Interviewer: How does a nanobody grip a helical surface where greasy side chains sit among positively charged arginines? That is the problem posed by the peptidoglycan binding-like domain-containing protein from Winkia neuii.

The target sequence is: MPATAAAGPMSSSTASTSVSTISSQRVLSARGKCWGRVSKPITVGGEVWAPATRNGGSVNCYLEVDQINHNYAVRALQYSLKYGERISYVSIDGYYGPSVRRAISRTQNIYGLAADGVYGPATGSRMLWHHNFYGNGRWK

The starting nanobody is: QVQLQESGGGLVQPGGSLRLSCAASGSIRPIDGMGWYRQPPGKQREWVATIAEDGKTHYADSVKGRFAISRDNAKNTVYLQMNDLKPEDTAVYYCNAFKGLRESWGQGTQVTVSS

Predicted starting complex, target first:
Amino acid sequence: MPATAAAGPMSSSTASTSVSTISSQRVLSARGKCWGRVSKPITVGGEVWAPATRNGGSVNCYLEVDQINHNYAVRALQYSLKYGERISYVSIDGYYGPSVRRAISRTQNIYGLAADGVYGPATGSRMLWHHNFYGNGRWK
Amino acid sequence: QVQLQESGGGLVQPGGSLRLSCAASGSIRPIDGMGWYRQPPGKQREWVATIAEDGKTHYADSVKGRFAISRDNAKNTVYLQMNDLKPEDTAVYYCNAFKGLRESWGQGTQVTVSS
């Protein structure tokens, strides 16, 4: 596929559990890679930083392996993987490396999503996000 | 590579119960968790329940409160207790085990709920 993503909404297909398919997270995220953070309210109260297209932008974006570019969207993800999903081996360093890929694949499998190690809105809506005061919750 | 074998399927009346077992063998450690999926007739495979390496359990909304996943570490076996079964629970049930991007699947066991 060219780098240009389709501008459509999230795919309605539930076939994302099939093997050998293109990553459903990237397909569902028509707005491209996340490069920023947005404040998202969560079910236990408060707001958390979530990956977004840009600062203050849409959560409809994806993250995948990138050990070259520091990315504030990745730091937001790492924070809640570590404290929300309680995956202790995750470092909050801004690089989507093998440990983040493993943590995302684990999270996807636990919630019954296609476990391709690519973060997107489907994974974000299912995982737990951490607020220092209110605890762990899902996006509202 | 983990090898998985399901058992415990069968024919049951609505409201009845069954317990499925999934015995794991081969290269078992370490894994991130094990779970159950099902494929109803003419439909795609869907997630049912997961037990993570730390023992936490997770359920699809359609089975929450009726199904319970559990693990016996001494036997390397995961169970799915299915209560209050309904005709829509009819499916082939598959066990899986996962670590990162690697997944292993059993061959499935048929559960049929009919009056």

Designer: Every structure and binding effect here is a model's prediction, with no experiment behind it. Numbering runs sequentially along each chain, without an antibody scheme. Each mutant is compared with the baseline, the best design so far.

Interviewer: What does Phe98→Val do in the binder's CDR3 loop?

Designer: Phe98 rests against the target's Asn109 and Ile110. With valine, computed binding goes down. The mutant has no reliable placement, perhaps because valine cannot cover the surface that the ring does.

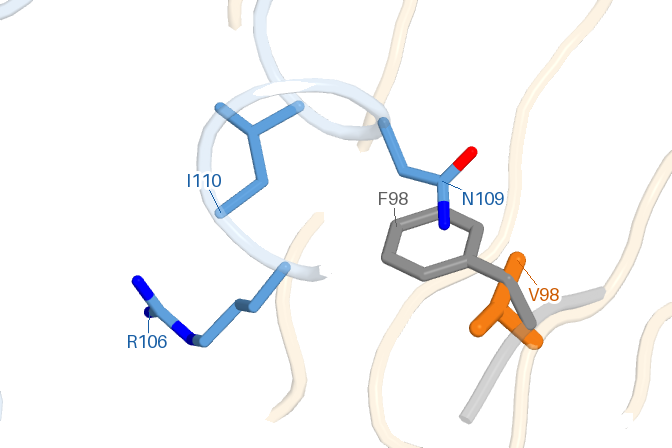
Phe98→Val overlaid on the baseline pose near target Arg106, Asn109 and Ile110, with the old side chain gray, the new orange and target residues blue. Dashes in these pictures mark polar contacts in a single prediction; the description keeps to bonds found in a majority of the models.

Interviewer: And His58→Trp, in CDR2?

Designer: His58 lies against the target's Ile110 and Tyr111. This mutant is predicted to bind worse. Its position is uncertain, and the double ring may be too bulky here.

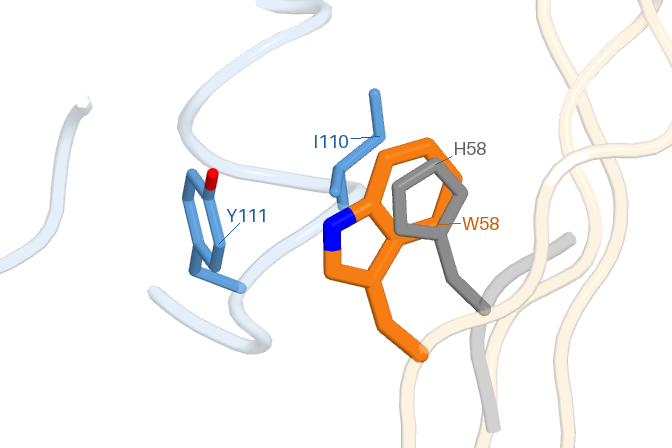
His58→Trp beside target Ile110 and Tyr111.

Interviewer: What about Glu103→Asp, in CDR3?

Designer: Glu103 just grazes the target's Asn109 and Ala115. Computed binding goes down, and no dependable pose emerges. Such faint contacts don't explain the loss.

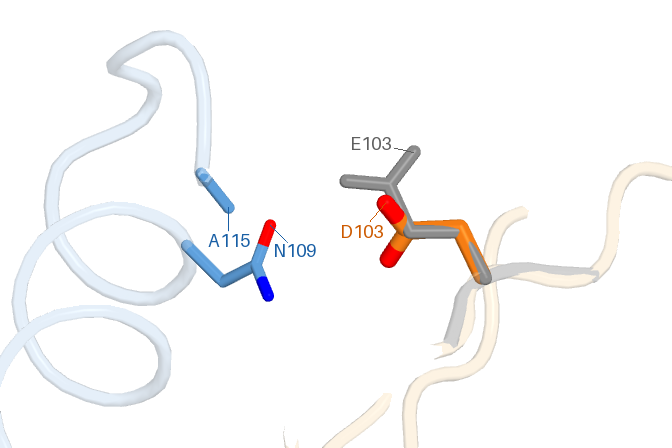
Glu103→Asp overlaid on the baseline pose near target Asn109 and Ala115.

Interviewer: How does Glu53→Gly fare in CDR2?

Designer: Glu53 forms a salt bridge with the target's Arg106. Computed binding is about the same, so the baseline stays. Glycine makes no lasting contact and the binder shifts, which suggests that the bridge is dispensable.

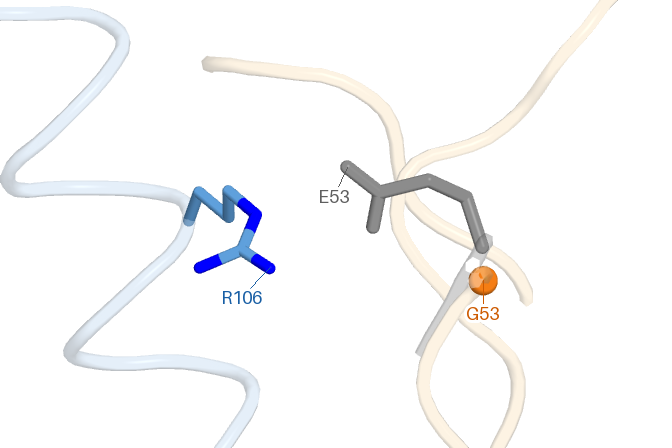
Glu53→Gly beside target Arg106.

Interviewer: What happens with Asp32→Glu, in CDR1?

Designer: Asp32 makes a salt bridge with the target's Arg102 and leans on its Arg106. Computed binding goes up, and this becomes the baseline. The binder repositions, with Glu32 against Arg106 but no bridge in this pose. The extra carbon may allow a better fit while keeping a negative charge near the arginines.

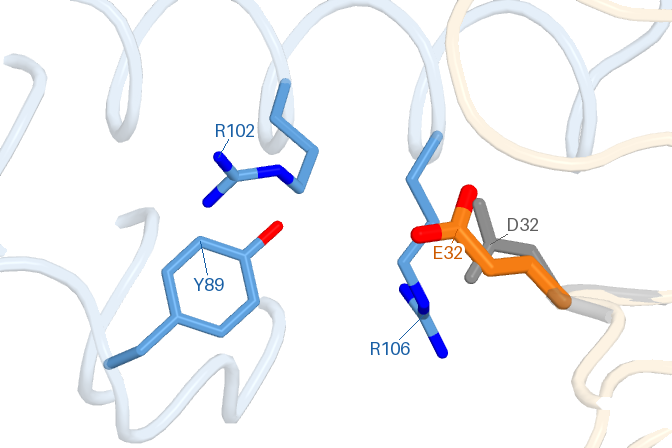
Asp32→Glu near target Tyr89, Arg102 and Arg106, with the old binder overlaid on the new pose.

Interviewer: And Ala52→Met, in CDR2?

Designer: Ala52 only brushes the target's Arg106 and Ile110. The mutant is predicted to bind far worse. It cannot be placed with confidence, possibly because a long side chain crowds the helix.

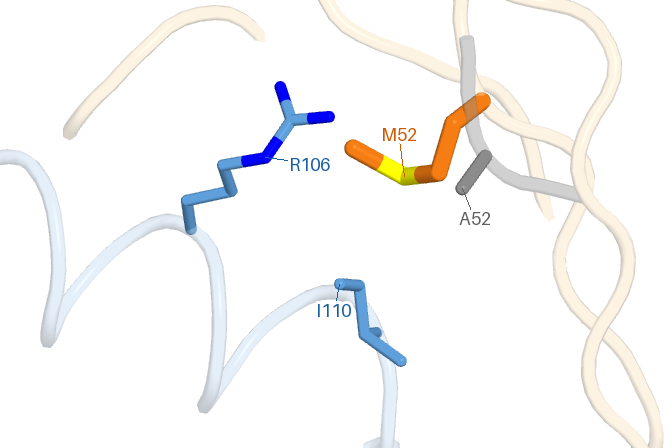
Ala52→Met beside target Arg106 and Ile110.

Interviewer: What of Lys56→Asn, in the same loop?

Designer: Lys56 sits near the target's Arg86, positive beside positive. Computed binding holds roughly level, so lysine stays. Asparagine has no consistent partner, and the repulsion it removes probably costs little.

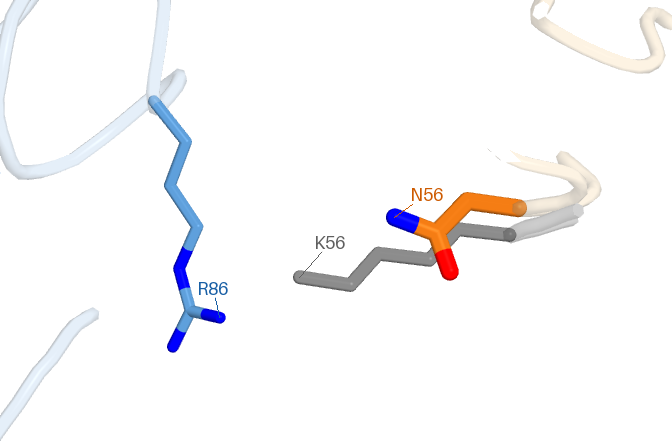
Lys56→Asn beside target Arg86.

Interviewer: What does His58→Tyr do?

Designer: Histidine contacts the target's Ile110 and Tyr111. The tyrosine mutant is predicted to bind better and becomes the baseline. Tyr58 keeps both partners, while the pose adjusts and the binder's framework Tyr37 meets target Gly112. A six-membered aromatic ring may cover this hydrophobic patch more fully than histidine, without tryptophan's bulk.

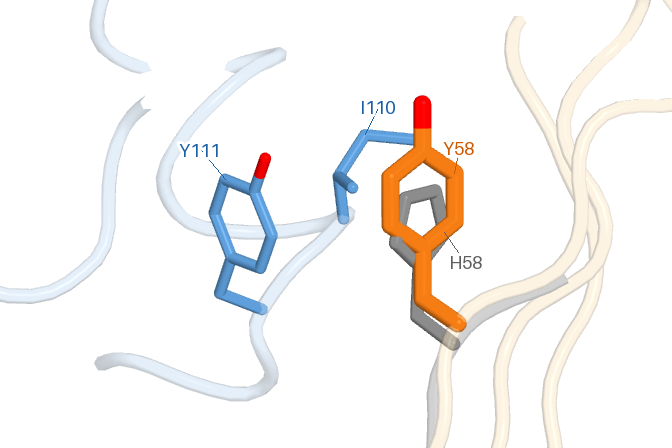
His58→Tyr beside target Ile110 and Tyr111.

Interviewer: And Tyr58→Asp?

Designer: That replaces the ring lying on target Ile110 and Tyr111. Computed binding goes down sharply, leaving no trustworthy pose. Burying a carboxylate against nonpolar groups is costly, which is a likely reason.

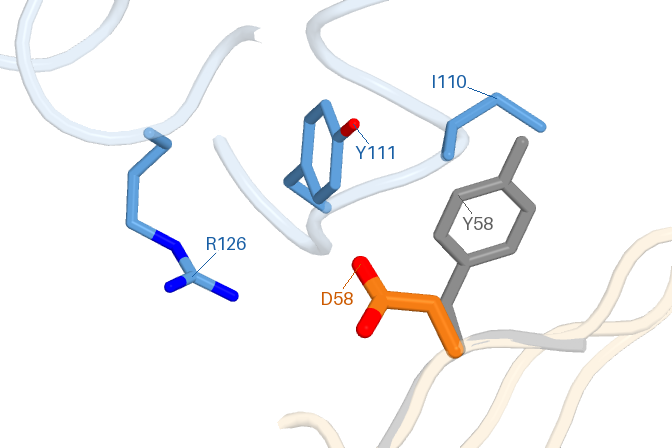
Tyr58→Asp overlaid on the baseline pose near target Ile110, Tyr111 and Arg126.

Interviewer: Back in CDR3, how does Glu103→Val fare?

Designer: In this baseline, Glu103 lightly touches the target's Ala7 and Ser11. Computed binding goes up, and valine is carried forward. It only skims target Asn109, so the gain may come from shedding a charge at the interface's edge or from shaping the loop.

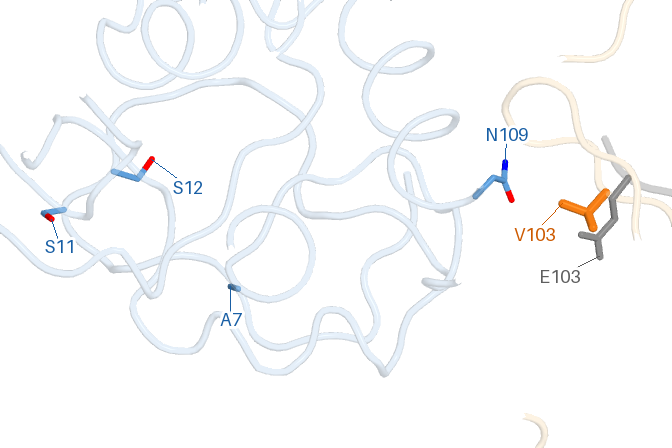
Glu103→Val with target Ala7, Ser11, Ser12 and Asn109.

Interviewer: What about Phe98→Leu?

Designer: The ring still covers the target's Asn109 and Ile110. With leucine, the nanobody is predicted to bind far worse, and its placement is unresolved. Leucine and valine are both hydrophobic, so the flat aromatic face is probably what matters.

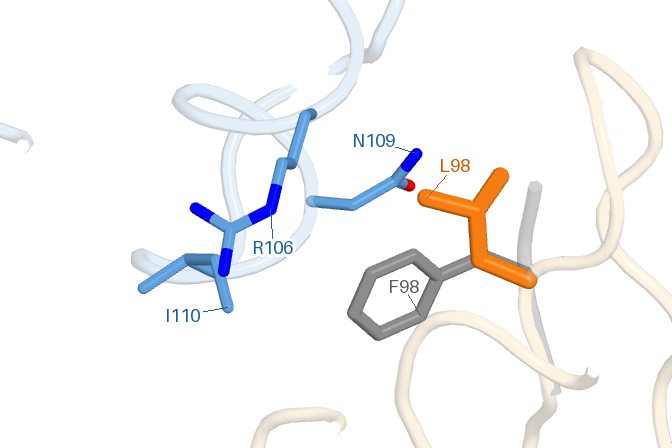
Phe98→Leu overlaid on the baseline pose near target Arg106, Asn109 and Ile110.

Interviewer: And Tyr58→Leu?

Designer: Tyrosine sits on the target's Ile110 and Tyr111. Computed binding goes down steeply. Leucine reaches the same residues from a shifted pose, so the contacts alone don't explain it. A branched chain may match their shape less well than a ring.

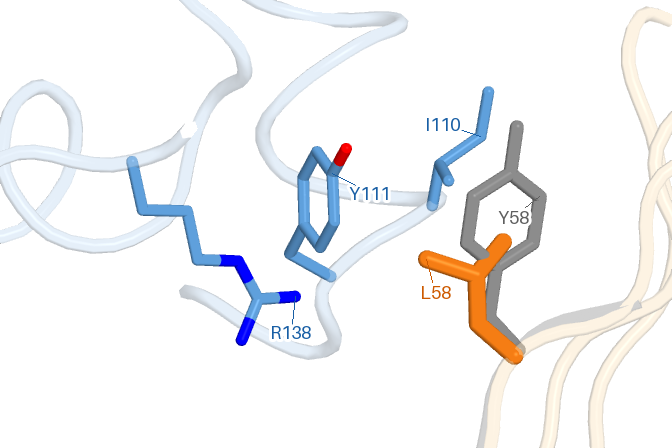
Tyr58→Leu near target Ile110, Tyr111 and Arg138, with the old binder overlaid on the new pose.

Interviewer: What happens with Tyr58→Arg?

Designer: The ring against target Ile110 and Tyr111 gives way to a long, positive side chain. This mutant is predicted to bind much worse. No clear pose emerges, and taken with aspartate, this suggests that neither charge suits the patch.

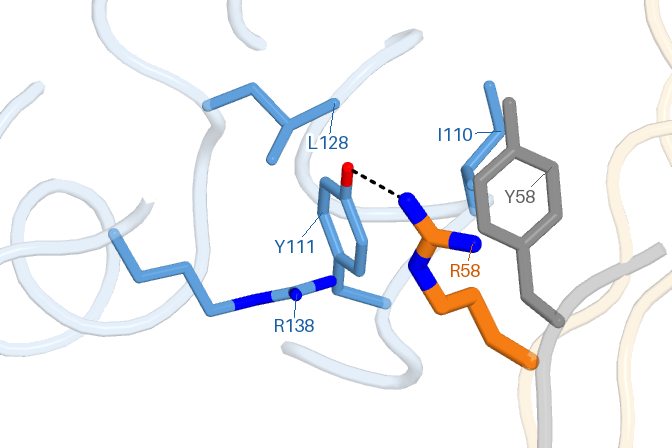
Tyr58→Arg with target Ile110, Tyr111, Leu128 and Arg138.

Interviewer: How about Ala52→Leu?

Designer: Alanine has only glancing contact with the target's Arg106 and Ile110. Computed binding goes down. Leucine does press against Ile110, but as with methionine, its bulk may keep neighbouring residues from settling.

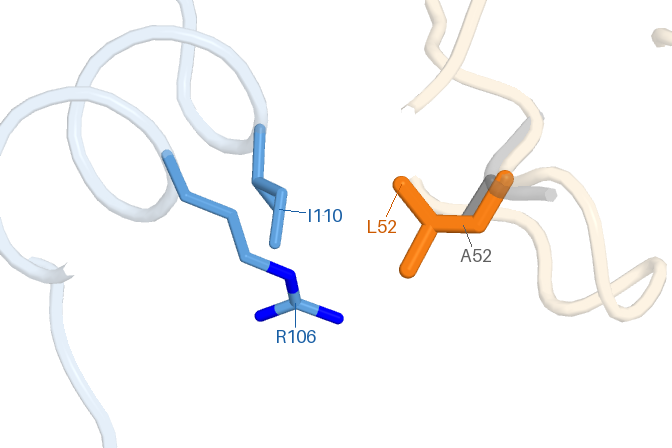
Ala52→Leu near target Arg106 and Ile110, with the old binder overlaid on the new pose.

Interviewer: And Tyr58→Ser?

Designer: Again the starting point is tyrosine on target Ile110 and Tyr111. The mutant is predicted to bind worse. Serine hydrogen-bonds to Ile110's backbone and touches Tyr111. In the altered pose, the binder's Ala52 and Lys56 meet target Ile110 and its Asp54 forms a salt bridge with target Arg106, while its Tyr37 leaves target Gly112. Those additions apparently cannot make up for the ring.

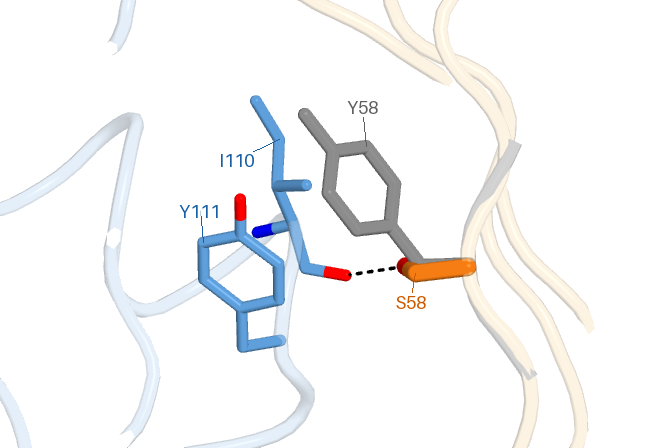
Tyr58→Ser near target Ile110 and Tyr111, with the old binder overlaid on the new pose.

Interviewer: What does Val103→Asp do?

Designer: Valine just reaches the target's Asn109. Computed binding goes down by a wide margin. Aspartate finds no stable partner. Both acids trail valine here, suggesting that negative charge is unwelcome, although the contacts don't show why.

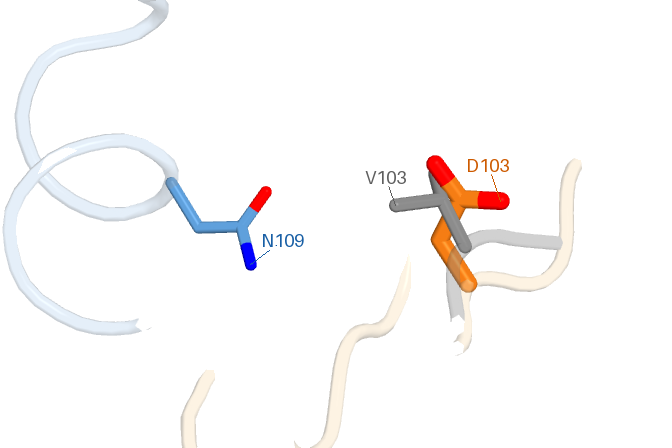
Val103→Asp beside target Asn109.

Interviewer: And Ile31→Pro, in CDR1?

Designer: Ile31 has no persistent contact with the target. Computed binding is essentially unchanged, so isoleucine stays. Proline makes none either, but CDR3's contacts rearrange: binder Gly100 moves its backbone hydrogen bond from target Asn109 to Ser105, binder Leu101 leaves target Asp116, and binder Lys99 escapes the like charge of target Arg102. These effects may cancel.

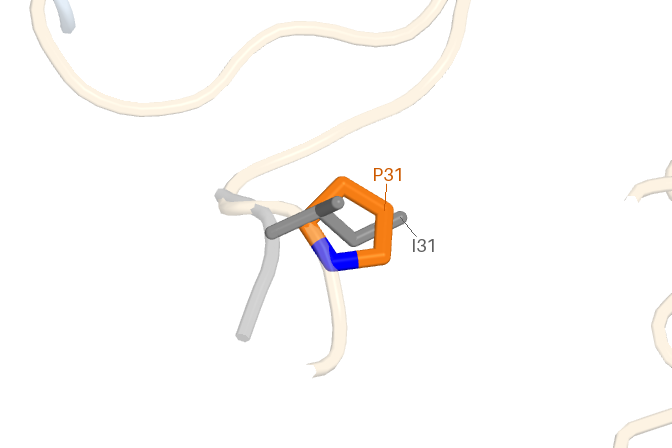
Ile31→Pro, with the old binder overlaid on the new pose.

Interviewer: What about Thr50→Trp, in CDR2?

Designer: Thr50 nestles against the target's Ile110 and hydrogen-bonds to its backbone. The mutant is predicted to bind far worse and has no convincing placement. Tryptophan removes the hydroxyl and probably overfills the space.

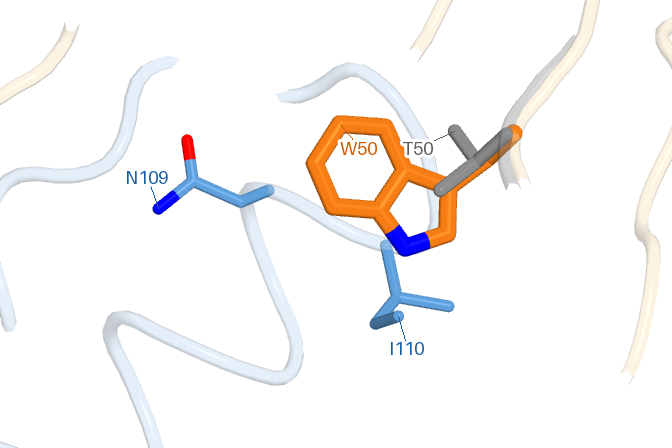
Thr50→Trp overlaid on the baseline pose near target Asn109 and Ile110.

Interviewer: Which design comes out best overall?

Designer: The one carrying Asp32→Glu, His58→Tyr and Glu103→Val. It is predicted to bind far better than the start, with moderate confidence in the modelled interface.

Its sequence is: QVQLQESGGGLVQPGGSLRLSCAASGSIRPIEGMGWYRQPPGKQREWVATIAEDGKTYYADSVKGRFAISRDNAKNTVYLQMNDLKPEDTAVYYCNAFKGLRVSWGQGTQVTVSS

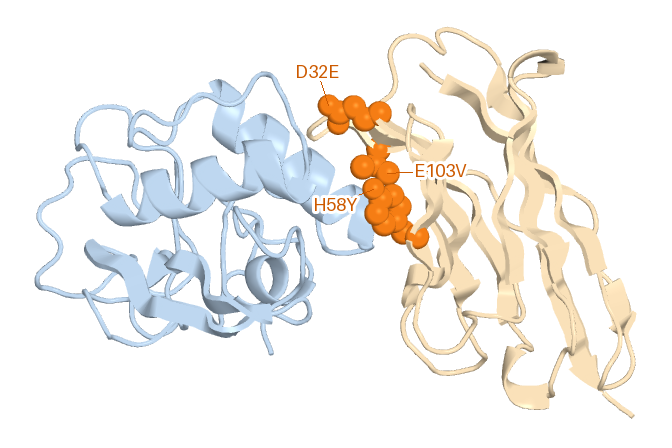
The whole final complex, with the target pale blue, the binder pale orange and side chains that differ from the start as orange spheres.

Interviewer: So what does this target want from a binder?

Designer: The predictions favor a close fit around the target's Ile110. On the binder, that means aromatic Phe98 against target Asn109 and Ile110, aromatic Tyr58 against target Ile110 and Tyr111, and compact Thr50 hydrogen-bonding to the target's backbone. Framework Trp47 and Tyr37 extend the patch over target Gly112. In CDR3, Gly100 hydrogen-bonds to target Asn109, and Leu101 rests on target Arg101 and Asp116.

Around that core, they favor small alanine at binder position 52, neutral valine at 103, and glutamate at 32, which in the final model does form a salt bridge with target Arg102. The binder's charges at 53 and 56 seem to matter little. The predictions argue against bulk at 50 or 52, an acid at 103, aliphatic substitutes for the rings at 58 and 98, and a charged, very small or oversized side chain at 58.